The target was RNA polymerase factor sigma-70 from Paenibacillaceae, possibly a single domain of it.

Target sequence: MGKSEEWLARGMSEQDPAALEALMDLYASNIYGLVHRILQGAVSREDIEECVSDVFAAAWNRTSEYEPRRGTYKTWLLILAKYKALDYRRRLRPENRLGKMLAETELTAETDTEQIVLDREMQEEFLALIDRLEDKDRIIFYRRYYYYESVEEIAAAMGLTAKAVENRLYRARKKLKEQMKTVRKEGIS

Starting minibinder: MTPAQRILRALLNDAANEGDEEEQEILERFLGPGYESPRARARRIASRRPELRRALEEAERRR

Here is the predicted structure of the unmutated complex.
């Protein structure tokens, strides 16, 4: 990332639109994930989104309160999000008895909160396309995209150059892209 | 998250970073009509607040 936390915090405190855009790009997923984890099951999706919008507004209006000596700006944002979410849960679900358990919520924990609905038939078709790759290409593909290994790690593990791994991934992705165009005709309407 | 969803999201991230709009469209069709990227979701949620909406619109104009 070419922008420092220092740049971001100052820009937000000055209400610079570029800083807001950068905050969205860098931290919005973390903020949403934390709020969702605290509120899911207790409130509606609309309430979760309202809480997240409240966090963004609070950051926009209150970043001048951030003190770098006390921690990173990311940590400050996540603490803000945590307190907003706990406040929402208490007000919208007055009989909630889970507050102390959530005090130990890990601020850096990443949760996948996207609502992706992929039916079982589609999942099987997609994975079948990957499974048709040649053995070496399939292994490289899974290591890259399922296990999140770097090109350099894969190259070292498989006795290849980084360039060779990149070329195989490029060709596999291109082949997969073309196959996906034809397999999905009925499911697209 | 299922294996298919995990892989599709990783591919979509790479396609977005590479600016490959065709690949993004294809991957999004496999994710289904209800899929909303984290970036789009964040901007929609922020836009609930008029002051934030105006700021995001201003940032787009400057680019």
């Amino acid at each position: 990332m070419g922008k420092s936390e220092e740049w971001l915090a100052r820009g937000m405190s000055e209400q610079d639109p570029a800083a807001l855009e950068a905050l969205m790009d860098l931290y919005a997923s973390n903020i949403y994930g934390l709020v969702h984890r605290i509120l899911q099951g207790a409130v509606s999706r609309e309430d979760i989104e309202e809480c997240v919008s409240d966090v963004f507004a609070a950051a926009w209006n209150r970043t001048s309160e951030y003190e770098p000596r006390r921690g990173t700006y990311k940590t400050w944002l996540l603490i803000l999000a945590k307190y907003k979410a706990l406040d929402y849960r208490r007000r919208l679900r007055p009989e909630n008895r889970l507050g102390k358990m959530l005090a130990e919520t890990e601020l850096t924990a990443e949760t996948d909160t996207e609502q992706i609905v992929l039916d079982r038939e589609m999942q099987e078709e997609f994975l079948a396309l990957i499974d048709r790759l040649e053995d070496k290409d399939r292994i490289i593909f899974y290591r890259r995209y399922y296990y999140y290994e770097s090109v350099e790690e894969i190259a070292a593990a498989m006795g290849l150059t980084a360039k060779a791994v990149e070329n195989r991934l490029y060709r596999a992705r291109k082949k997969l892209k073309e196959q996906m165009k034809t397999v999905r005709k009925e499911g697209i309407s | 998250m299922t294996p298919a969803q995990r892989i599709l999201r990783a591919l979509l991230n790479d396609a977005a970073n590479e600016g490959d709009e065709e690949e993004q469209e294809i991957l999004e069709r496999f994710l289904g009509p209800g899929y909303e990227s984290p970036r789009a979701r964040a901007r929609r949620i922020a836009s609930r607040r008029p002051e934030l909406r105006r700021a995001l619109e201003e940032a787009e104009r400057r680019r």

All structures and effects on binding came from computational prediction, not measurement.

## Trial 1: Position 9

Glutamine in place of the binder's Arg9 did not move predicted binding. The arginine, in the first helix, had rested against target Ile116, whereas glutamine found no lasting partner. That contact seemed dispensable, and the starting sequence remained the working design.

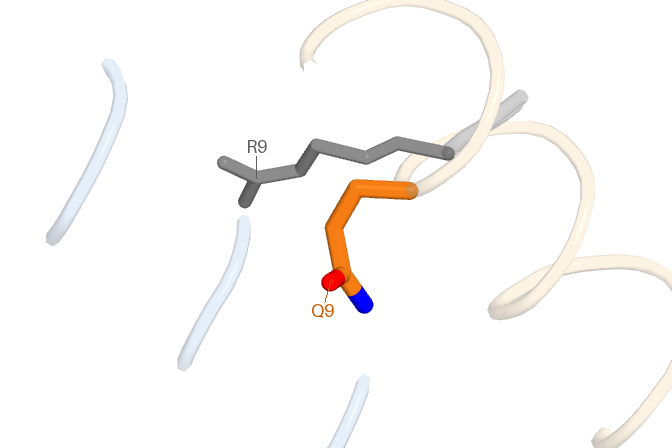
Glutamine (orange) in place of Arg9 (gray, overlaid on the new pose), with no target residue, otherwise blue, near enough to draw. Here and below, any dashes link polar atoms that lie close in one sampled model; the text counts only contacts that most of the models share.

## Trial 2: Positions 9 and 30

The binder received histidine in place of Arg9 and tyrosine in place of Phe30, with no net effect on modelled binding. Histidine let go of target Ile116. In the second helix, tyrosine preserved the aromatic ring and its packing against target Met122, Phe126 and Met180. Neither substitution was retained.

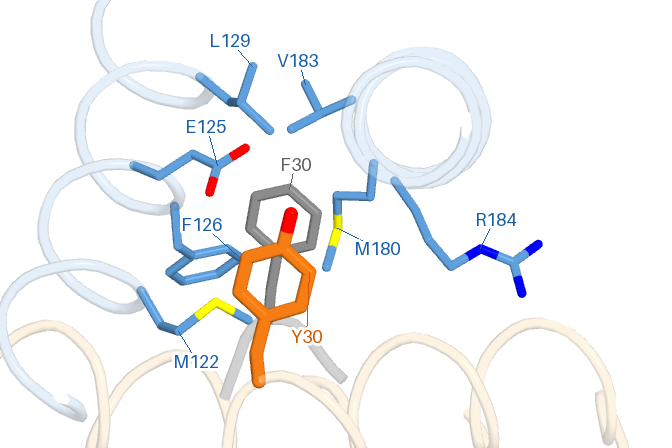
Tyrosine in place of Phe30, near target Met122, Phe126 and Met180.

## Trial 3: Positions 45 and 55

With methionine in place of Ile45 and isoleucine in place of Ala55, predicted binding worsened. In the third helix, methionine still met target Tyr32, Glu49 and Val52 but lost Phe56. In the fourth, isoleucine reached target Leu20, which binder Leu52 no longer touched. The reshaped side chains may have disturbed a close fit, and both were dropped.

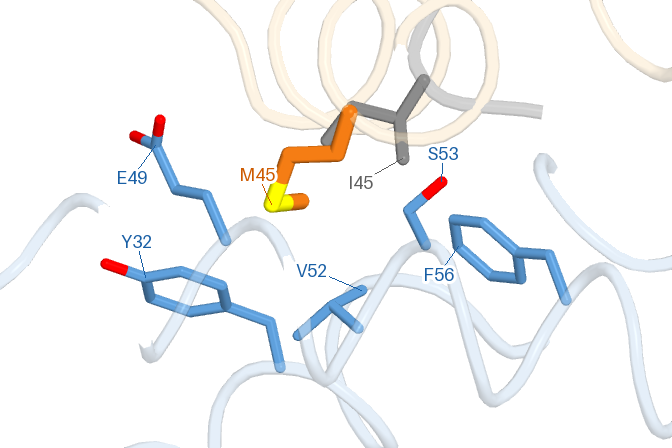
Methionine in place of Ile45, among target Tyr32, Glu49, Val52, Ser53 and Phe56.

## Trial 4: Positions 9 and 34

Leucine in place of Arg9, with histidine in place of Gly34, gave a binder predicted to be indistinguishable from the working design. Leucine only grazed target Ile116, while the loop histidine settled against target Gln115. The exchange of contacts brought no apparent advantage and was not kept.

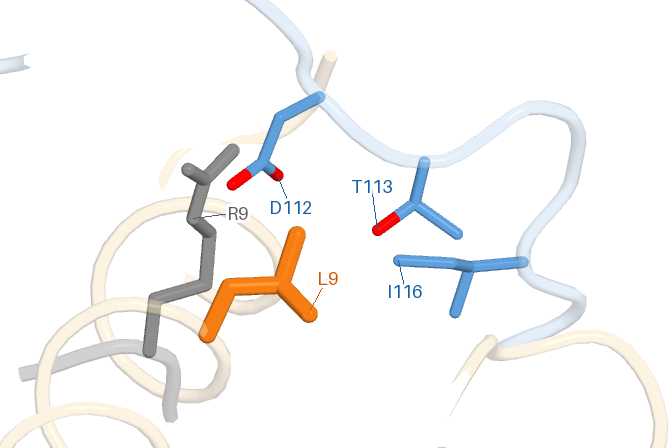
Leucine in place of the overlaid Arg9, near target Asp112, Thr113 and Ile116.

## Trial 5: Position 7

After valine was put in place of Ile7, expected affinity matched that of the working design. Although a carbon smaller, valine touched the same largely aromatic pocket of target Phe126, Ile130, Phe141, Tyr142, Tyr145 and Tyr146. Either branched hydrophobic side chain seemed adequate, and isoleucine stayed.

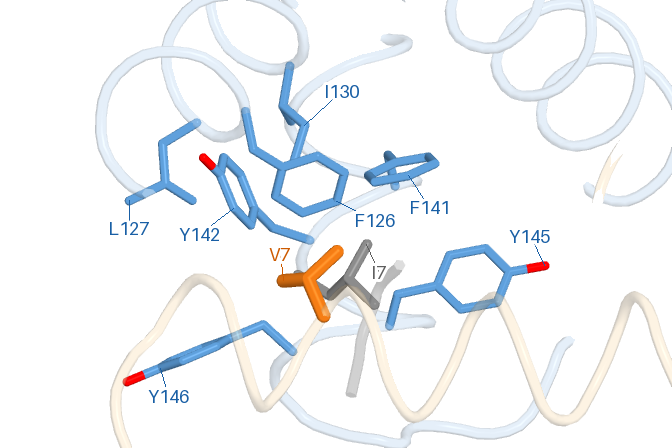
Valine in place of Ile7, beside target Phe126, Ile130, Phe141, Tyr142, Tyr145 and Tyr146.

## Trial 6: Position 2

With histidine in place of Thr2, modelled binding appeared unaffected. Histidine still leaned on target Gln123 but lacked threonine's hydrogen bond to it. Near the chain's end, where water can compete, that bond was probably worth little. Threonine remained.

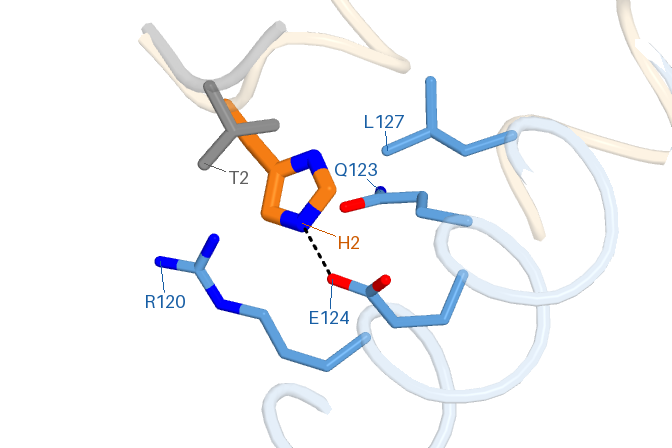
Histidine in place of Thr2, near target Arg120, Gln123, Glu124 and Leu127.

## Trial 7: Positions 17 and 56

Alanine in place of Asn17, together with tyrosine in place of Leu56, improved predicted binding. Asparagine had lacked a stable partner, but alanine lay against target Gly33 and Arg37 and made a backbone hydrogen bond with Asn30. Tyrosine, in the fourth helix, traded target Leu20 for Glu21.

Binder Asn13 and Ala16 also gained contacts, and Asp14 formed a salt bridge with target Arg37. A small side chain at 17 may have helped the first helix approach this surface, although neither substitution was tested alone. Both entered the working design.

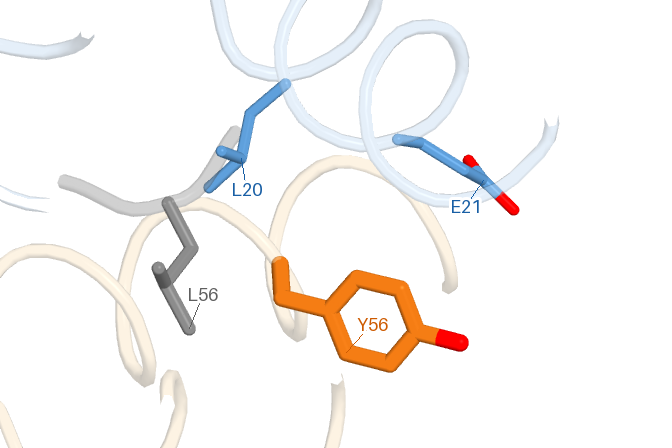
Tyrosine in place of the overlaid Leu56, beside target Leu20 and Glu21.

## Trial 8: Position 49

The binder received lysine in place of Arg49, and predicted binding was impaired. From the loop after the third helix, lysine maintained the links to target Ser53 and Asp54 and added a salt bridge to Glu50. These local contacts did not explain the decline, though the distant binder Ala17 lost its hold on target Asn30 and Arg37. Arginine stayed.

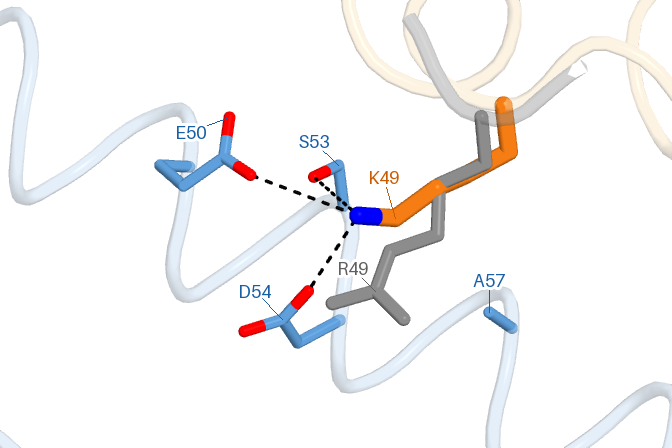
Lysine in place of Arg49, near target Glu50, Ser53, Asp54 and Ala57.

## Trial 9: Positions 13 and 38

With alanine in place of Asn13 and valine in place of Pro38, computed binding worsened. Position 13 moved from target His36 to Leu26, and valine, in the third helix, only brushed the target Ser29 on which proline had rested. Binder Ala16 and Ala17 lost their backbone hydrogen bonds with target Asn30, suggesting that the first helix had slipped. The pair was set aside.

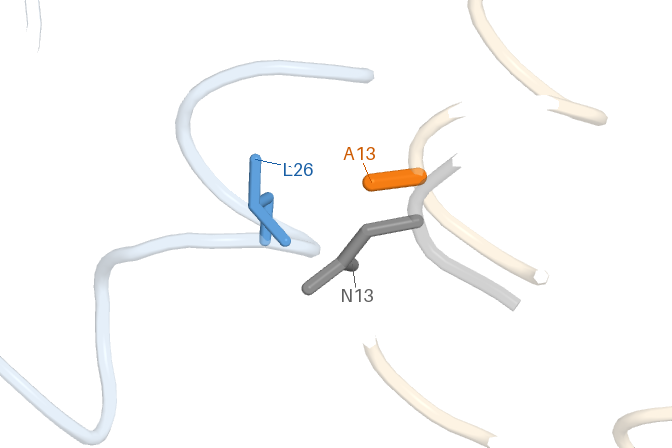
Alanine in place of the overlaid Asn13, beside target Leu26.

## Trial 10: Positions 9 and 23

Glutamine in place of Arg9, with tryptophan in place of Glu23, was predicted to bind more loosely than the working design. Position 9 had little contact to lose. In the second helix, tryptophan lay against target Leu176, Lys177 and Met180 but could not replace glutamate's salt bridge with Arg173. Since Gln9 had been neutral earlier, tryptophan was the likelier cause, perhaps because this basic patch suited an acid. Neither was kept.

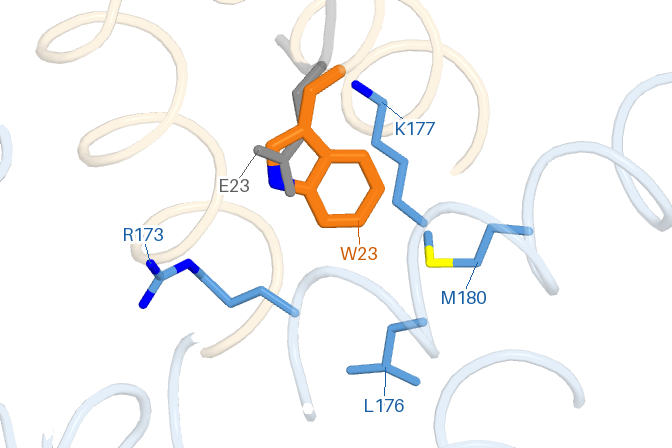
Tryptophan in place of the overlaid Glu23, near target Arg173, Leu176, Lys177 and Met180.

## Trial 11: Position 38

After valine alone was put in place of Pro38, expected affinity fell below that of the working design. Valine met target Asp25 rather than Ser29, and binder Asn13, Asp14 and Ala16 lost contacts with target His36, Arg37 and Ser29, respectively. In this sequence, valine apparently unsettled the first helix, so proline remained.

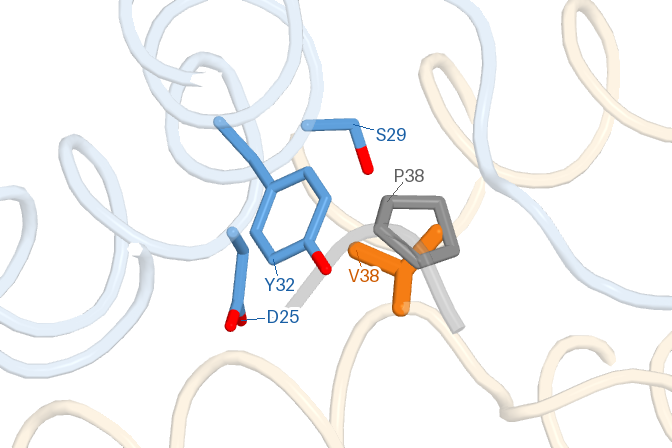
Valine in place of Pro38, near target Asp25, Ser29 and Tyr32.

## Trial 12: Positions 13 and 56

With alanine in place of Asn13 and leucine in place of Tyr56, modelled binding appeared enhanced. Alanine preserved the contact with target His36, and the restored leucine returned from target Glu21 to Leu20, a natural hydrophobic partner. Binder Ala17 also exchanged target Arg37 for Leu34. The share of each substitution was unknown, and both joined the working design.

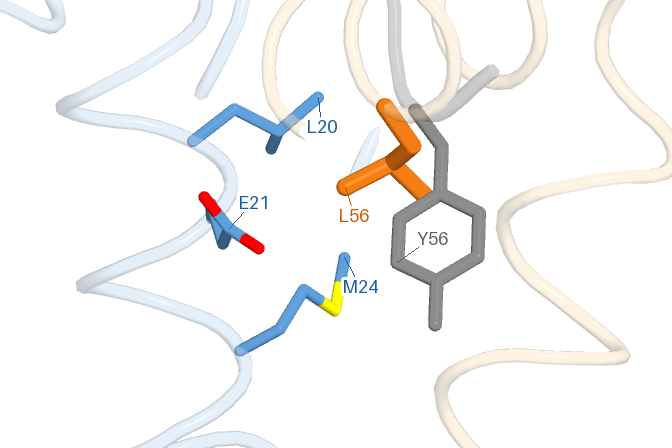
Leucine in place of Tyr56, near target Leu20, Glu21 and Met24.

## Trial 13: Position 38

Valine in place of Pro38 improved predicted binding and was carried forward. It held proline's contact with target Ser29 and also reached the ring of Tyr32, while the first helix kept its contacts. The new sequence differed from that of trial 9 only in having leucine at 56, so valine's value seemed to depend on how the rest of the binder was seated.

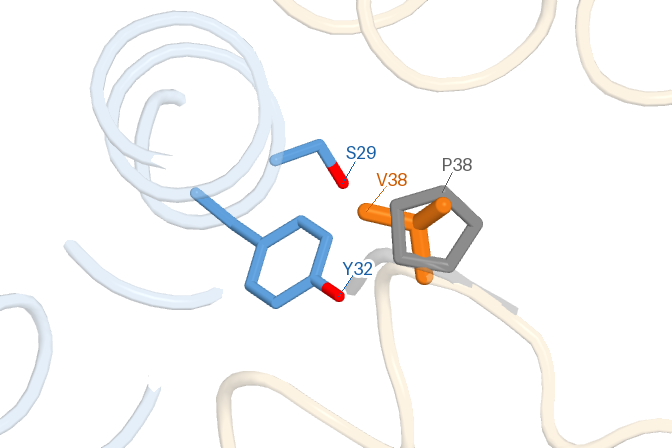
Valine in place of Pro38, beside target Ser29 and Tyr32.

## Trial 14: Positions 6 and 17

The binder received glutamine in place of Arg6 and glutamate in place of Ala17, with no net effect on predicted binding. Glutamine preserved the hydrogen bond to the backbone of target Tyr146 and added one to Tyr148. Glutamate kept alanine's contacts, so smallness was evidently not essential. It also formed a salt bridge with target Arg37, but binder Asp14 and Glu18 lost theirs, suggesting that the acids competed. Neither substitution was retained.

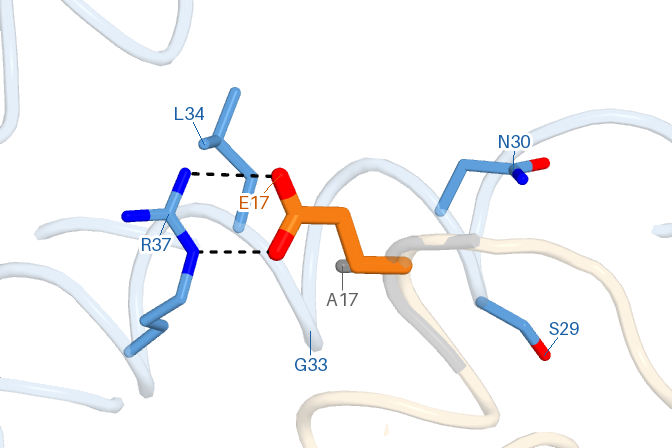
Glutamate in place of Ala17, near target Asn30, Gly33, Leu34 and Arg37.

## Trial 15: Positions 49 and 63

With asparagine in place of Arg49 and glutamine in place of Arg63, computed binding held steady. Salt bridges to target Asp54 and Glu21 disappeared, while binder Glu51 gained a hydrogen bond to target Trp60. Those bridges may have contributed little, and the working design stood.

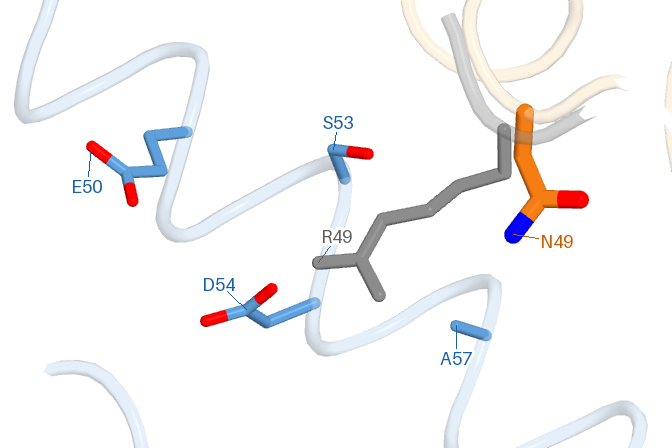
Asparagine in place of Arg49, near target Glu50, Ser53, Asp54 and Ala57.

## What the predictions favored

The best design, from trial 13, carried Ala13, Ala17 and Val38 and was predicted to bind far better than the start, with a confidently modelled interface.

Final sequence: MTPAQRILRALLADAAAEGDEEEQEILERFLGPGYESVRARARRIASRRPELRRALEEAERRR

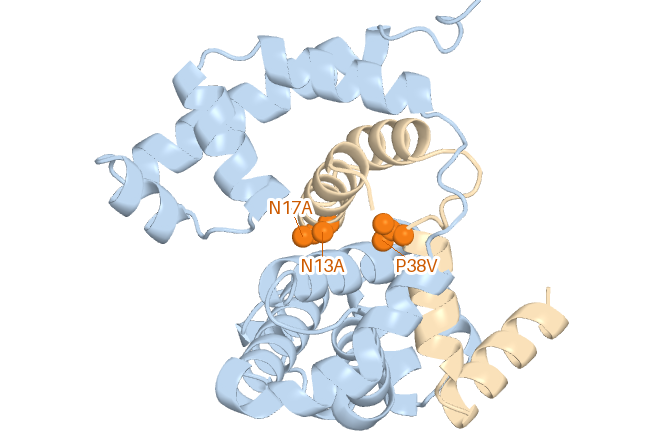
The final complex, with the target pale blue, the binder pale orange and side chains differing from the start as orange spheres.

The predictions favored hydrophobic packing on two target surfaces. Binder Ile7, Leu8, Leu11 and Phe30 covered the region around target Phe126, with valine tolerated at 7 and tyrosine at 30. Binder Ile45, Leu52, Ala55 and Leu56 covered the surface spanning target Leu20, Tyr32 and Trp60. Alanines at binder positions 13 and 17 suited target Asn30 to His36, and valine at 38 helped once Ala13 and Leu56 were both present.

Acids at binder positions 14, 18 and 23 complemented target Arg37, Arg144 and Arg173, while position 9 accepted varied side chains. The models argued against tryptophan at 23, lysine at 49, methionine at 45 paired with isoleucine at 55, and valine at 38 alongside tyrosine at 56. Added salt bridges offered no predicted benefit when they came at the cost of the first helix's existing contacts.